The starting design was an antibody Fv that lay across a mostly helical face of the small ribosomal subunit protein uS11 from Rubrobacter xylanophilus. All structures and outcomes described here were predicted by computer, and none was tested in the laboratory.

Target sequence: MGRQRQQRSRGSRSRRRVRKNISTAVVHIKSSFNNTIISVTDQEGNVIAWESAGSMGFKGSRKSTPYAAQMTAESAANKAMEHGVKRVDIQVKGHGSGRDMAARTFQAMGIEVLSIKDVTGQPHNGCRPPKRRRG

Starting design: VH: EVQLLESGPGLVKPSQTLSLTCTVSGGSISNYSYGWSWIRQHPGKGLEWIGYIYVNGVTHYNPSLKSRVAMSVDTSKNQFSLTLSSVTAADTAVYYCARRSSRIIALDIWGQGTLVTVSS VL: DIQMTQSPSSLSASVGDRVTIACRASQSIYLFLNWYQQKPGKAPKLLIYAADDLHSGVPSRFSGSGSGTDFTLTISSVRPEDFATYFCQQNDVTTSTFGQGTKVDIK

This is the structural model for those sequences.
């Protein structure tokens, strides 16, 4: 039987519990006319949860609908909450119709939204590459 | 398989608080992929959504009932509950609990329903 | 506040008939539309979600269509077990509203 203390904790490979200082995370919403992609990271950029309309089974133009955006966001938020996330900063990129629905969904799931920033960047004045990607 | 069963008094007097509990079996109420809903159906009429709750305590209520409704979750008993205050005969209905799946944004599992009559 | 209006309120059909039920939302609900079947004395059962996606175990004679404000449930060839009341539902993360129902009776 060799599982002495590891016994019962399937979801608690304790490493994740030990590192669950992930009460505040960053949500990255990339929305285009063809898809909505959502990732949730800790403050160091490590991905906690990822979801897209394609991975939820949507196809074609349905991947960019507000319905698909809500489903994608609910799934991403649920996964983030399993890691203890309670607050997020949201970064939105692109011009698709699903980005507002995705952001609203995080709020409706009870996650405190600290900020929302549009990070659809534009290069300028000889800067190469555009920096930032980080909000 | 997951099953839901409503329980509570079948008769409630006017002005009192109606209280119902839904017991979840074959699955965990602590799963964030699901919300836990209440719906009612007045005699001979259609369905009226009351609201739902997630295990983190977040609730969403029908605006027409919001001032009288409260919901709660008891993870130790794998149950969720509804209270409706200040009832009148208009609250007589069959009350259903149902599971809201975030994956399909629909009520995919329903309890059998329990009739609650509000009468003196 | 979103209102969901079904039509007709009732209809009669013979076994083998094609049955069509309409549901209209007072404002766009995109694809946030589900269909349920309810038999007398029983709880509703989910038939269709996302306007046109068939729930597991639902016969292929059922289909849904529409988006935005106008939606349709179709039973391509009605069977005896399909005589029931059908409800549409708008359902998103914060709100939900049911239509008033359409009763399908045997002719």
């Amino acid at each position: 039987m060799g599982r002495q203390r590891q016994q019962r904790s399937r979801g608690s490979r304790s490493r994740r519990r030990v590192r669950k200082n992930i009460s505040t995370a960053v949500v990255h919403i990339k929305s285009s006319f063809n898809n909505t992609i959502i990732s949730v990271t800790d403050q160091e950029g490590n991905v906690i949860a990822w979801e897209s309309a394609g991975s939820m089974g949507f196809k074609g133009s349905r991947k960019s609908t507000p319905y698909a955006a809500q489903m994608t966001a609910e799934s991403a938020a649920n996964k983030a909450m399993e890691h203890g996330v309670k607050r997020v900063d949201i970064q939105v990129k692109g011009h698709g119709s699903g980005r507002d629905m995705a952001a609203r969904t995080f709020q409706a799931m009870g996650i405190e939204v600290l900020s929302i920033k549009d990070v659809t960047g534009q290069p300028h004045n000889g800067c190469r590459p555009p920096k930032r990607r980080r909000g | 398989e997951v099953q839901l069963l409503e329980s509570g008094p079948g008769l409630v007097k006017p002005s009192q608080t109606l209280s119902l509990t839904c017991t979840v079996s074959g699955g965990s109420i602590s799963n964030y992929s699901y919300g836990w809903s209440w719906i009612r159906q007045h005699p001979g009429k259609g369905l009226e959504w009351i609201g739902y709750i997630y295990v983190n305590g977040v609730t969403h209520y029908n605006p027409s009932l919001k001032s009288r409704v409260a919901m709660s979750v008891d993870t130790s008993k794998n149950q969720f509950s509804l209270t409706l205050s200040s009832v009148t005969a208009a609250d007589t209905a069959v009350y259903y609990c149902a599971r809201r799946s975030s994956r399909i944004i629909a009520l995919d599992i329903w309890g059998q329903g329990t009739l609650v009559t509000v009468s003196s | 506040d979103i209102q969901m209006t079904q039509s007709p309120s009732s209809l009669s059909a013979s076994v083998g008939d094609r049955v069509t039920i309409a549901c209209r939302a007072s404002q766009s609900i995109y694809l946030f539309l589900n269909w349920y079947q309810q038999k007398p004395g029983k709880a509703p059962k989910l038939l269709i979600y996302a306007a046109d996606d068939l729930h597991s175990g639902v016969p292929s004679r059922f289909s849904g269509s529409g988006s935005g404000t106008d939606f349709t449930l179709t039973i391509s060839s009605v069977r005896p077990e399909d005589f029931a009341t059908y409800f549409c539902q708008q359902n998103d993360v914060t709100t939900s509203t049911f239509g008033q129902g359409t009763k399908v009776d045997i002719k």

Binder residues are marked HC (heavy chain) or LC (light chain), and unmarked residues belong to the target. Numbering runs sequentially along each chain and follows no antibody scheme.

At the center of the site, Tyr67 was surrounded by HC Ile105, LC Leu31, LC Phe32 and LC Ala50. CDR-H3 held Glu74 through HC Arg100 and HC Ser102, CDR-H2 covered Ala108 and Met109, and CDR-H1 reached the helix bearing Asn78. Light-chain aspartates formed salt bridges with Arg62 and Arg104. Each variant was built on, and compared with, the best design so far, called the reference.

HC Arg103Gly removed a long, charged CDR-H3 side chain that only grazed Met71. The prediction was essentially unchanged, and the reference was kept. Glycine was just as marginal a neighbor of Met71, suggesting that the arginine had contributed little.

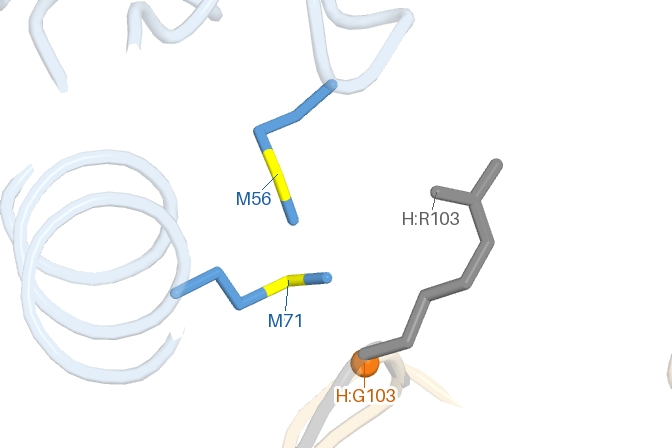
HC Arg103Gly beside Met56 and Met71, with the old side chain in gray, the new one in orange and target residues in blue, as in all the close-ups. Throughout, dashed lines are the polar contacts of just the one model drawn; the text goes by what most predictions agree on, which may be fewer bonds.

LC Phe32Tyr added a hydroxyl to a ring that rested against Tyr67, Gln70 and Met101. This variant came out behind in the prediction and was dropped. Tyrosine kept all those neighbors and even formed a hydrogen bond to Gln70. A hydroxyl must give up water to enter an interface, and in this partly nonpolar spot the new bond may not have repaid that cost.

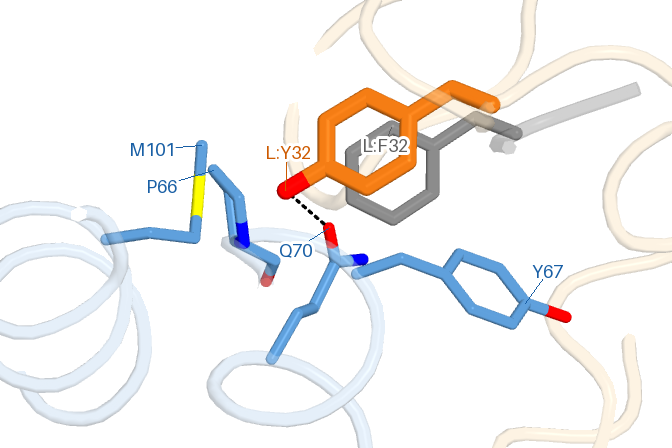
LC Phe32Tyr among Pro66, Tyr67, Gln70 and Met101.

HC Ser102Pro + LC Asp92Tyr changed a serine that touched and hydrogen-bonded to Glu74, along with an aspartate that formed a salt bridge with Arg104. The pair was predicted to be severely damaging and was discarded. The variant could not be placed reliably on the target, so its contacts were unknown. Proline has no hydroxyl and constrains the backbone, while tyrosine lacks the negative charge, so either mutation or both could have been responsible.

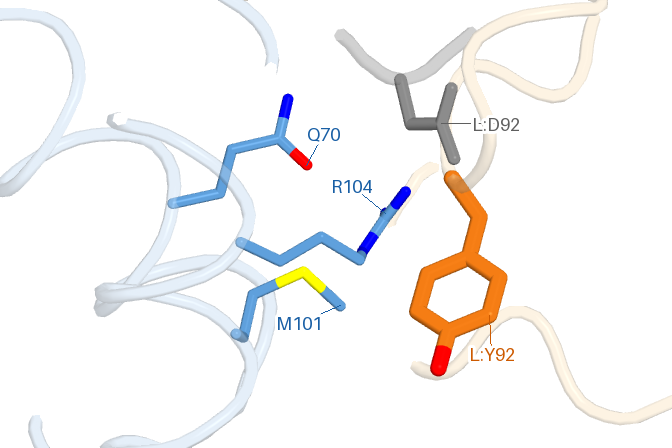
LC Asp92Tyr near Gln70, Met101 and Arg104, with the variant superimposed on the reference pose.

HC Tyr32Lys + HC His60Ile replaced two rings. The tyrosine lay against Asn78, Met81 and Glu82, with a backbone hydrogen bond to Asn78, and the histidine touched Ala108 and hydrogen-bonded to its backbone. The modelled interface deteriorated sharply, and the reference stayed. Here too, no trustworthy binding position emerged. An isoleucine side chain cannot reproduce the histidine's hydrogen bond, which may have mattered, but its effect could not be separated from that of the lysine.

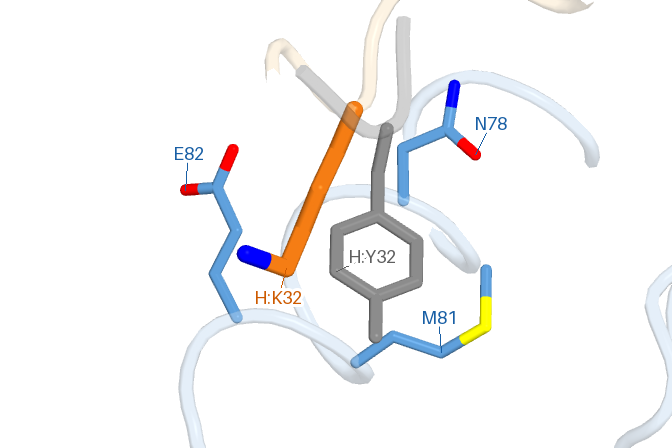
HC Tyr32Lys near Asn78, Met81 and Glu82, with the variant overlaid on the reference pose.

HC Ile104Leu exchanged isomers at a position whose backbone hydrogen-bonded to Tyr67. It was predicted to be tolerated, without displacing the reference. Leucine only brushed Tyr67, and elsewhere LC Tyr30 gained contact with Ser64 while LC Val93 lost contact with Gln70. These small shifts may have offset one another.

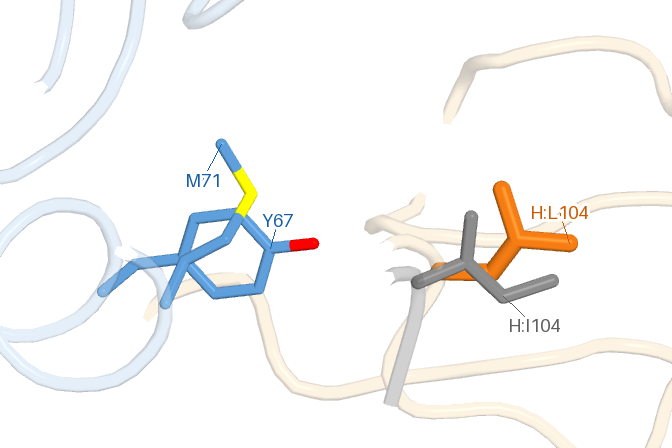
HC Ile104Leu beside Tyr67 and Met71.

LC Tyr30Asn + LC Leu31Ser put small polar residues in place of a tyrosine resting on Pro66 and a leucine resting on Tyr67. The predicted effect was negative, and neither mutation was kept. Asparagine still reached Pro66, but serine hardly met Tyr67. Less nonpolar cover over these two target rings was a plausible cause, although neither mutation was tried alone.

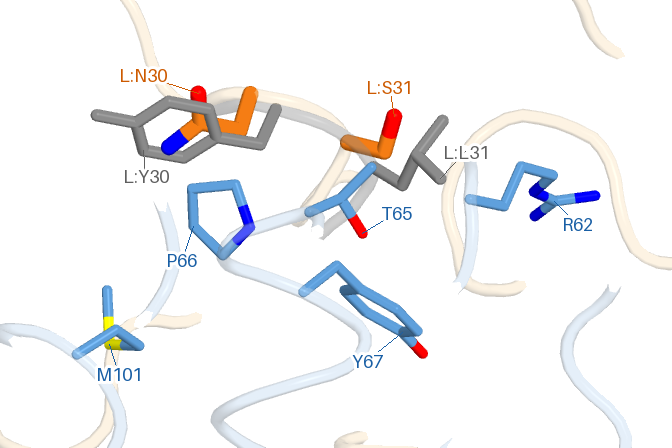
LC Tyr30Asn + LC Leu31Ser with Arg62, Thr65, Pro66, Tyr67 and Met101.

HC Val58Asn introduced an amide where valine sat against Met109. The variant came out about level in the prediction, so valine remained. Asparagine touched Met109 and Gly110 and hydrogen-bonded to the backbone of Ala108. The added polar contact perhaps just compensated for giving up a hydrophobic partner for the methionine.

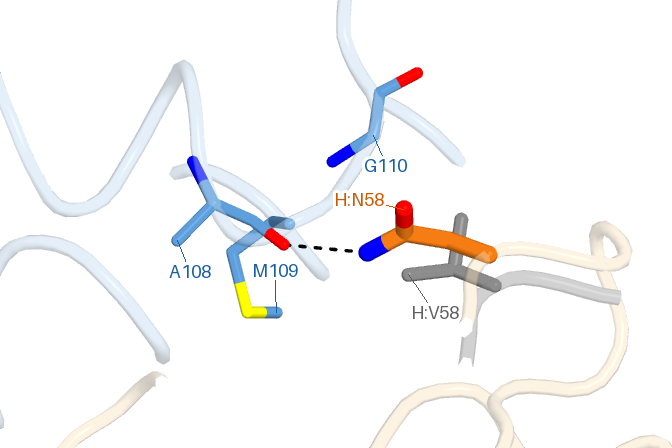
HC Val58Asn next to Ala108, Met109 and Gly110.

HC Tyr32Gly removed the side chain that spanned Asn78, Met81 and Glu82. This was expected to hurt binding and was not adopted. The backbone hydrogen bond to Asn78 survived, but the packing against the helix vanished. The backbone bond alone was apparently insufficient, and glycine may also have loosened the loop.

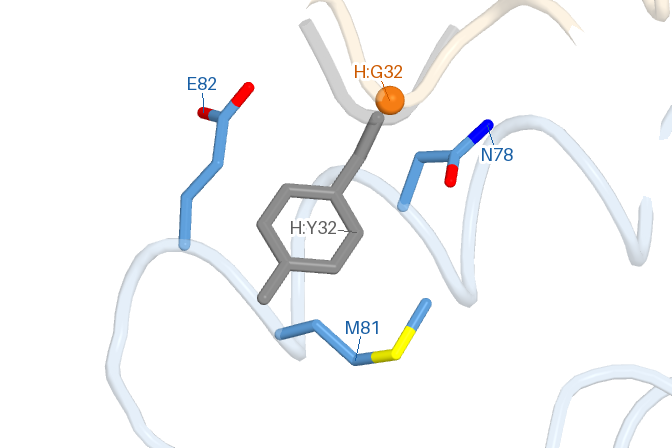
HC Tyr32Gly facing Asn78, Met81 and Glu82.

LC Val93Ile lengthened a CDR-L3 side chain that touched Gln70 and Ala108. The modelled interface improved, and this variant became the reference. Isoleucine kept Ala108 and now lay against Glu74 in place of Gln70. Its extra carbon probably filled the space between these helical residues better, while preserving valine's branched, nonpolar character.

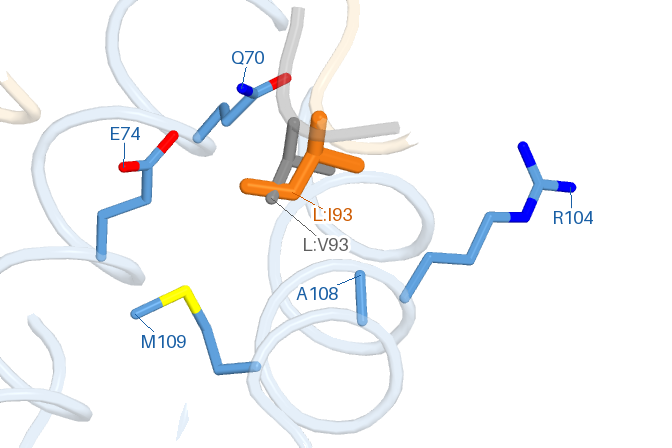
LC Val93Ile among Gln70, Glu74, Arg104, Ala108 and Met109.

LC Asp53Gln neutralized one of the neighboring CDR-L2 aspartates that formed salt bridges with Arg62. It came out ahead in the prediction and was carried forward with LC Val93Ile. Glutamine made no lasting contact with the target, while LC Phe32 gained contact with Pro66. The contacts did not fully explain the gain. With LC Asp52 available to pair with Arg62, the adjacent charge may have been redundant, and removing it may have let the light chain settle differently.

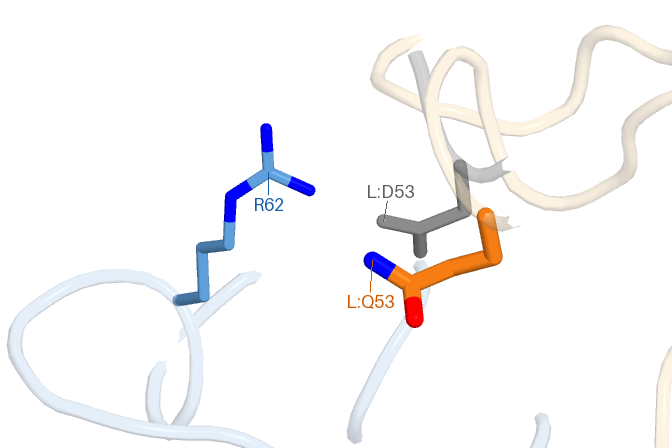
LC Asp53Gln near Arg62.

HC Arg103Leu placed a hydrophobic residue where arginine made only glancing contact with Met71. The predicted effect was neutral, and the reference stood. Leucine engaged Met71 no more closely. Since arginine, glycine and leucine all behaved alike, this side chain probably had little role in the interface.

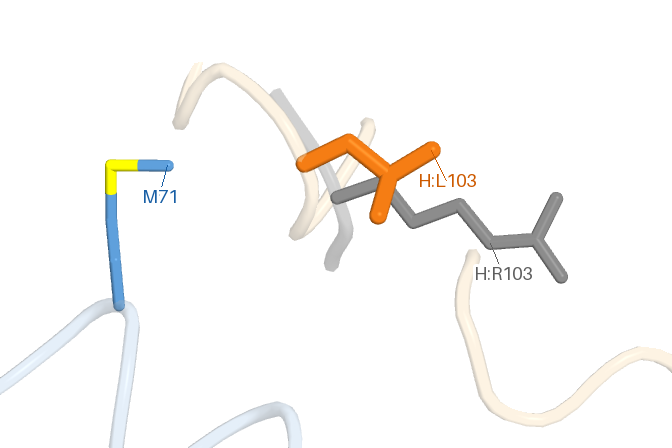
HC Arg103Leu beside Met71.

HC Tyr32Arg + HC Tyr54Phe altered the tyrosine lying along Asn78, Met81 and Glu82 and the tyrosine resting on Met109. The combination was predicted to be advantageous, and both mutations joined the reference. Arginine lay against Asn78 and made a backbone hydrogen bond to it, but did not retain Met81 or form a salt bridge with Glu82. Phenylalanine stayed on Met109.

A ring without a hydroxyl may have suited the methionine, and arginine's long side chain may have supplied packing that glycine could not. Neither mutation was isolated, so the gain belonged to the pair. Lysine at HC position 32 had been tried with a different partner mutation, which prevented a direct comparison with arginine.

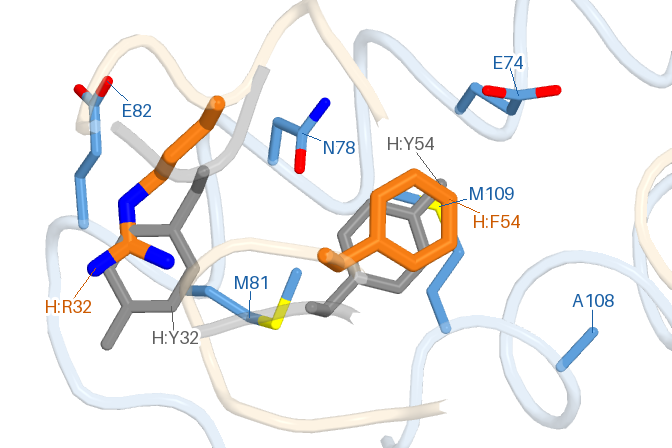
HC Tyr32Arg + HC Tyr54Phe with Glu74, Asn78, Met81, Glu82, Ala108 and Met109.

HC Arg100Lys kept the positive charge of the residue that formed a salt bridge with Glu74. The mutation was predicted to be damaging, and arginine was retained. Lysine had no stable contact with the target. LC Ile93 gained a backbone hydrogen bond to Gln70 but lost the contact it had by then with Thr105, and HC Phe54 lost Met109. Charge alone seemed inadequate, probably because arginine reaches farther and can offer a carboxylate several hydrogen-bond donors.

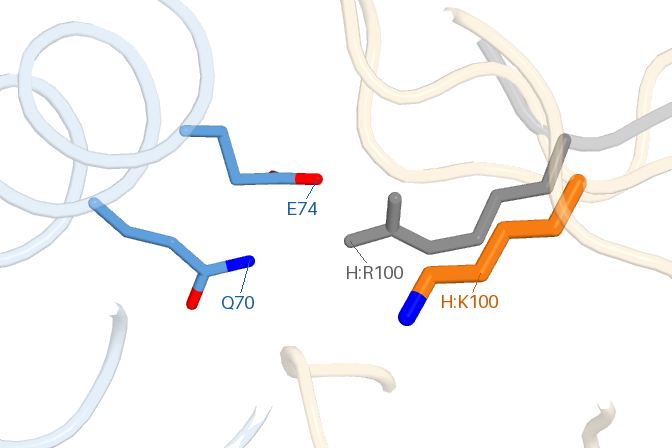
HC Arg100Lys near Gln70 and Glu74.

HC Arg100Lys + LC Leu31Asp combined that substitution at the Glu74 salt bridge with a change to the leucine that now touched Thr65 and Tyr67. The variant fell behind the reference in the prediction and was set aside. Lysine again failed to hold Glu74, and aspartate touched Tyr67 but not Thr65. HC Ser102 also lost its packing against Glu74, and LC Ile93 lost Thr105. Because the lysine was unfavorable alone, this showed only that the aspartate did not rescue it.

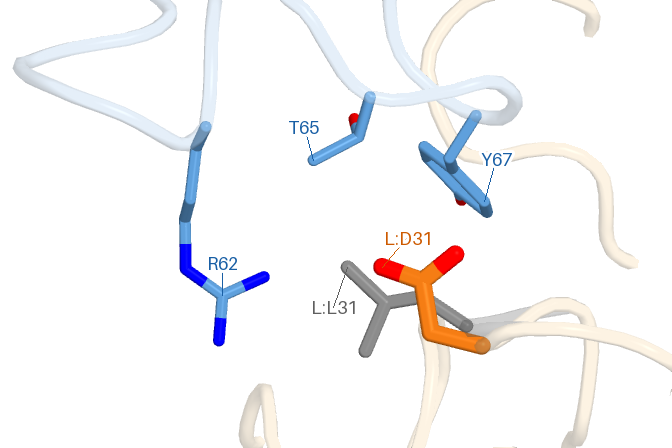
LC Leu31Asp near Arg62, Thr65 and Tyr67.

HC Ser33Ala removed a hydroxyl from a residue at the fringe of Asn78. The prediction hardly moved, and serine was kept. Alanine was equally peripheral, suggesting that the hydroxyl did little for the interface.

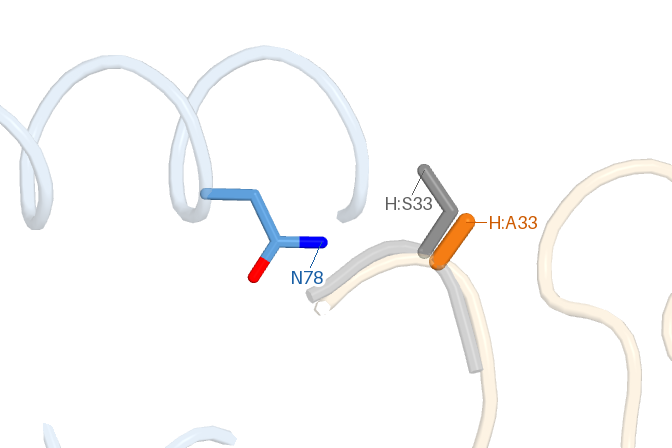
HC Ser33Ala beside Asn78.

The best design overall carried HC Tyr32Arg + HC Tyr54Phe + LC Asp53Gln + LC Val93Ile. It came out far ahead of the starting design in the prediction, with a confidently modelled interface.

Final design: VH: EVQLLESGPGLVKPSQTLSLTCTVSGGSISNRSYGWSWIRQHPGKGLEWIGYIFVNGVTHYNPSLKSRVAMSVDTSKNQFSLTLSSVTAADTAVYYCARRSSRIIALDIWGQGTLVTVSS VL: DIQMTQSPSSLSASVGDRVTIACRASQSIYLFLNWYQQKPGKAPKLLIYAADQLHSGVPSRFSGSGSGTDFTLTISSVRPEDFATYFCQQNDITTSTFGQGTKVDIK

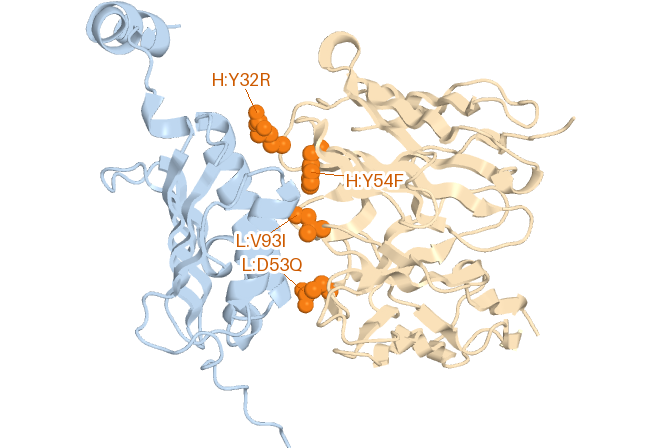
The final complex, with the target in pale blue, the binder in pale orange and the side chains that differ from the start as orange spheres.

For this target, the predictions favor nonpolar cover around Pro66, Tyr67 and Met101, supplied by LC Tyr30, LC Leu31 and LC Phe32, with HC Ile105 alongside on Tyr67, Gln70 and Met71. They favor arginine at HC position 100 for Glu74, supported by the hydrogen bond from HC Ser102, and isoleucine at LC position 93 against Glu74, Thr105 and Ala108. In the best model, HC Phe54 and HC Val58 cover Met109, while HC Asn56 and HC His60 hydrogen-bond to the nearby target backbone. HC position 32 appears to need a substantial side chain against Asn78, with arginine favored in combination with HC Phe54. At Arg62, LC Asp52 with a neutral glutamine beside it is preferred to adjacent aspartates.

The predictions argue against tyrosine at LC position 32, glycine at HC position 32, lysine at HC position 100, and making LC positions 30 and 31 both small and polar. They most strongly disfavor HC Ser102Pro + LC Asp92Tyr and HC Tyr32Lys + HC His60Ile, though only as pairs. HC positions 33, 58, 103 and 104 tolerated the substitutions tried. An added hydrogen bond or a retained salt bridge did not by itself mean better predicted binding, so each needs to be judged together with the packing around it.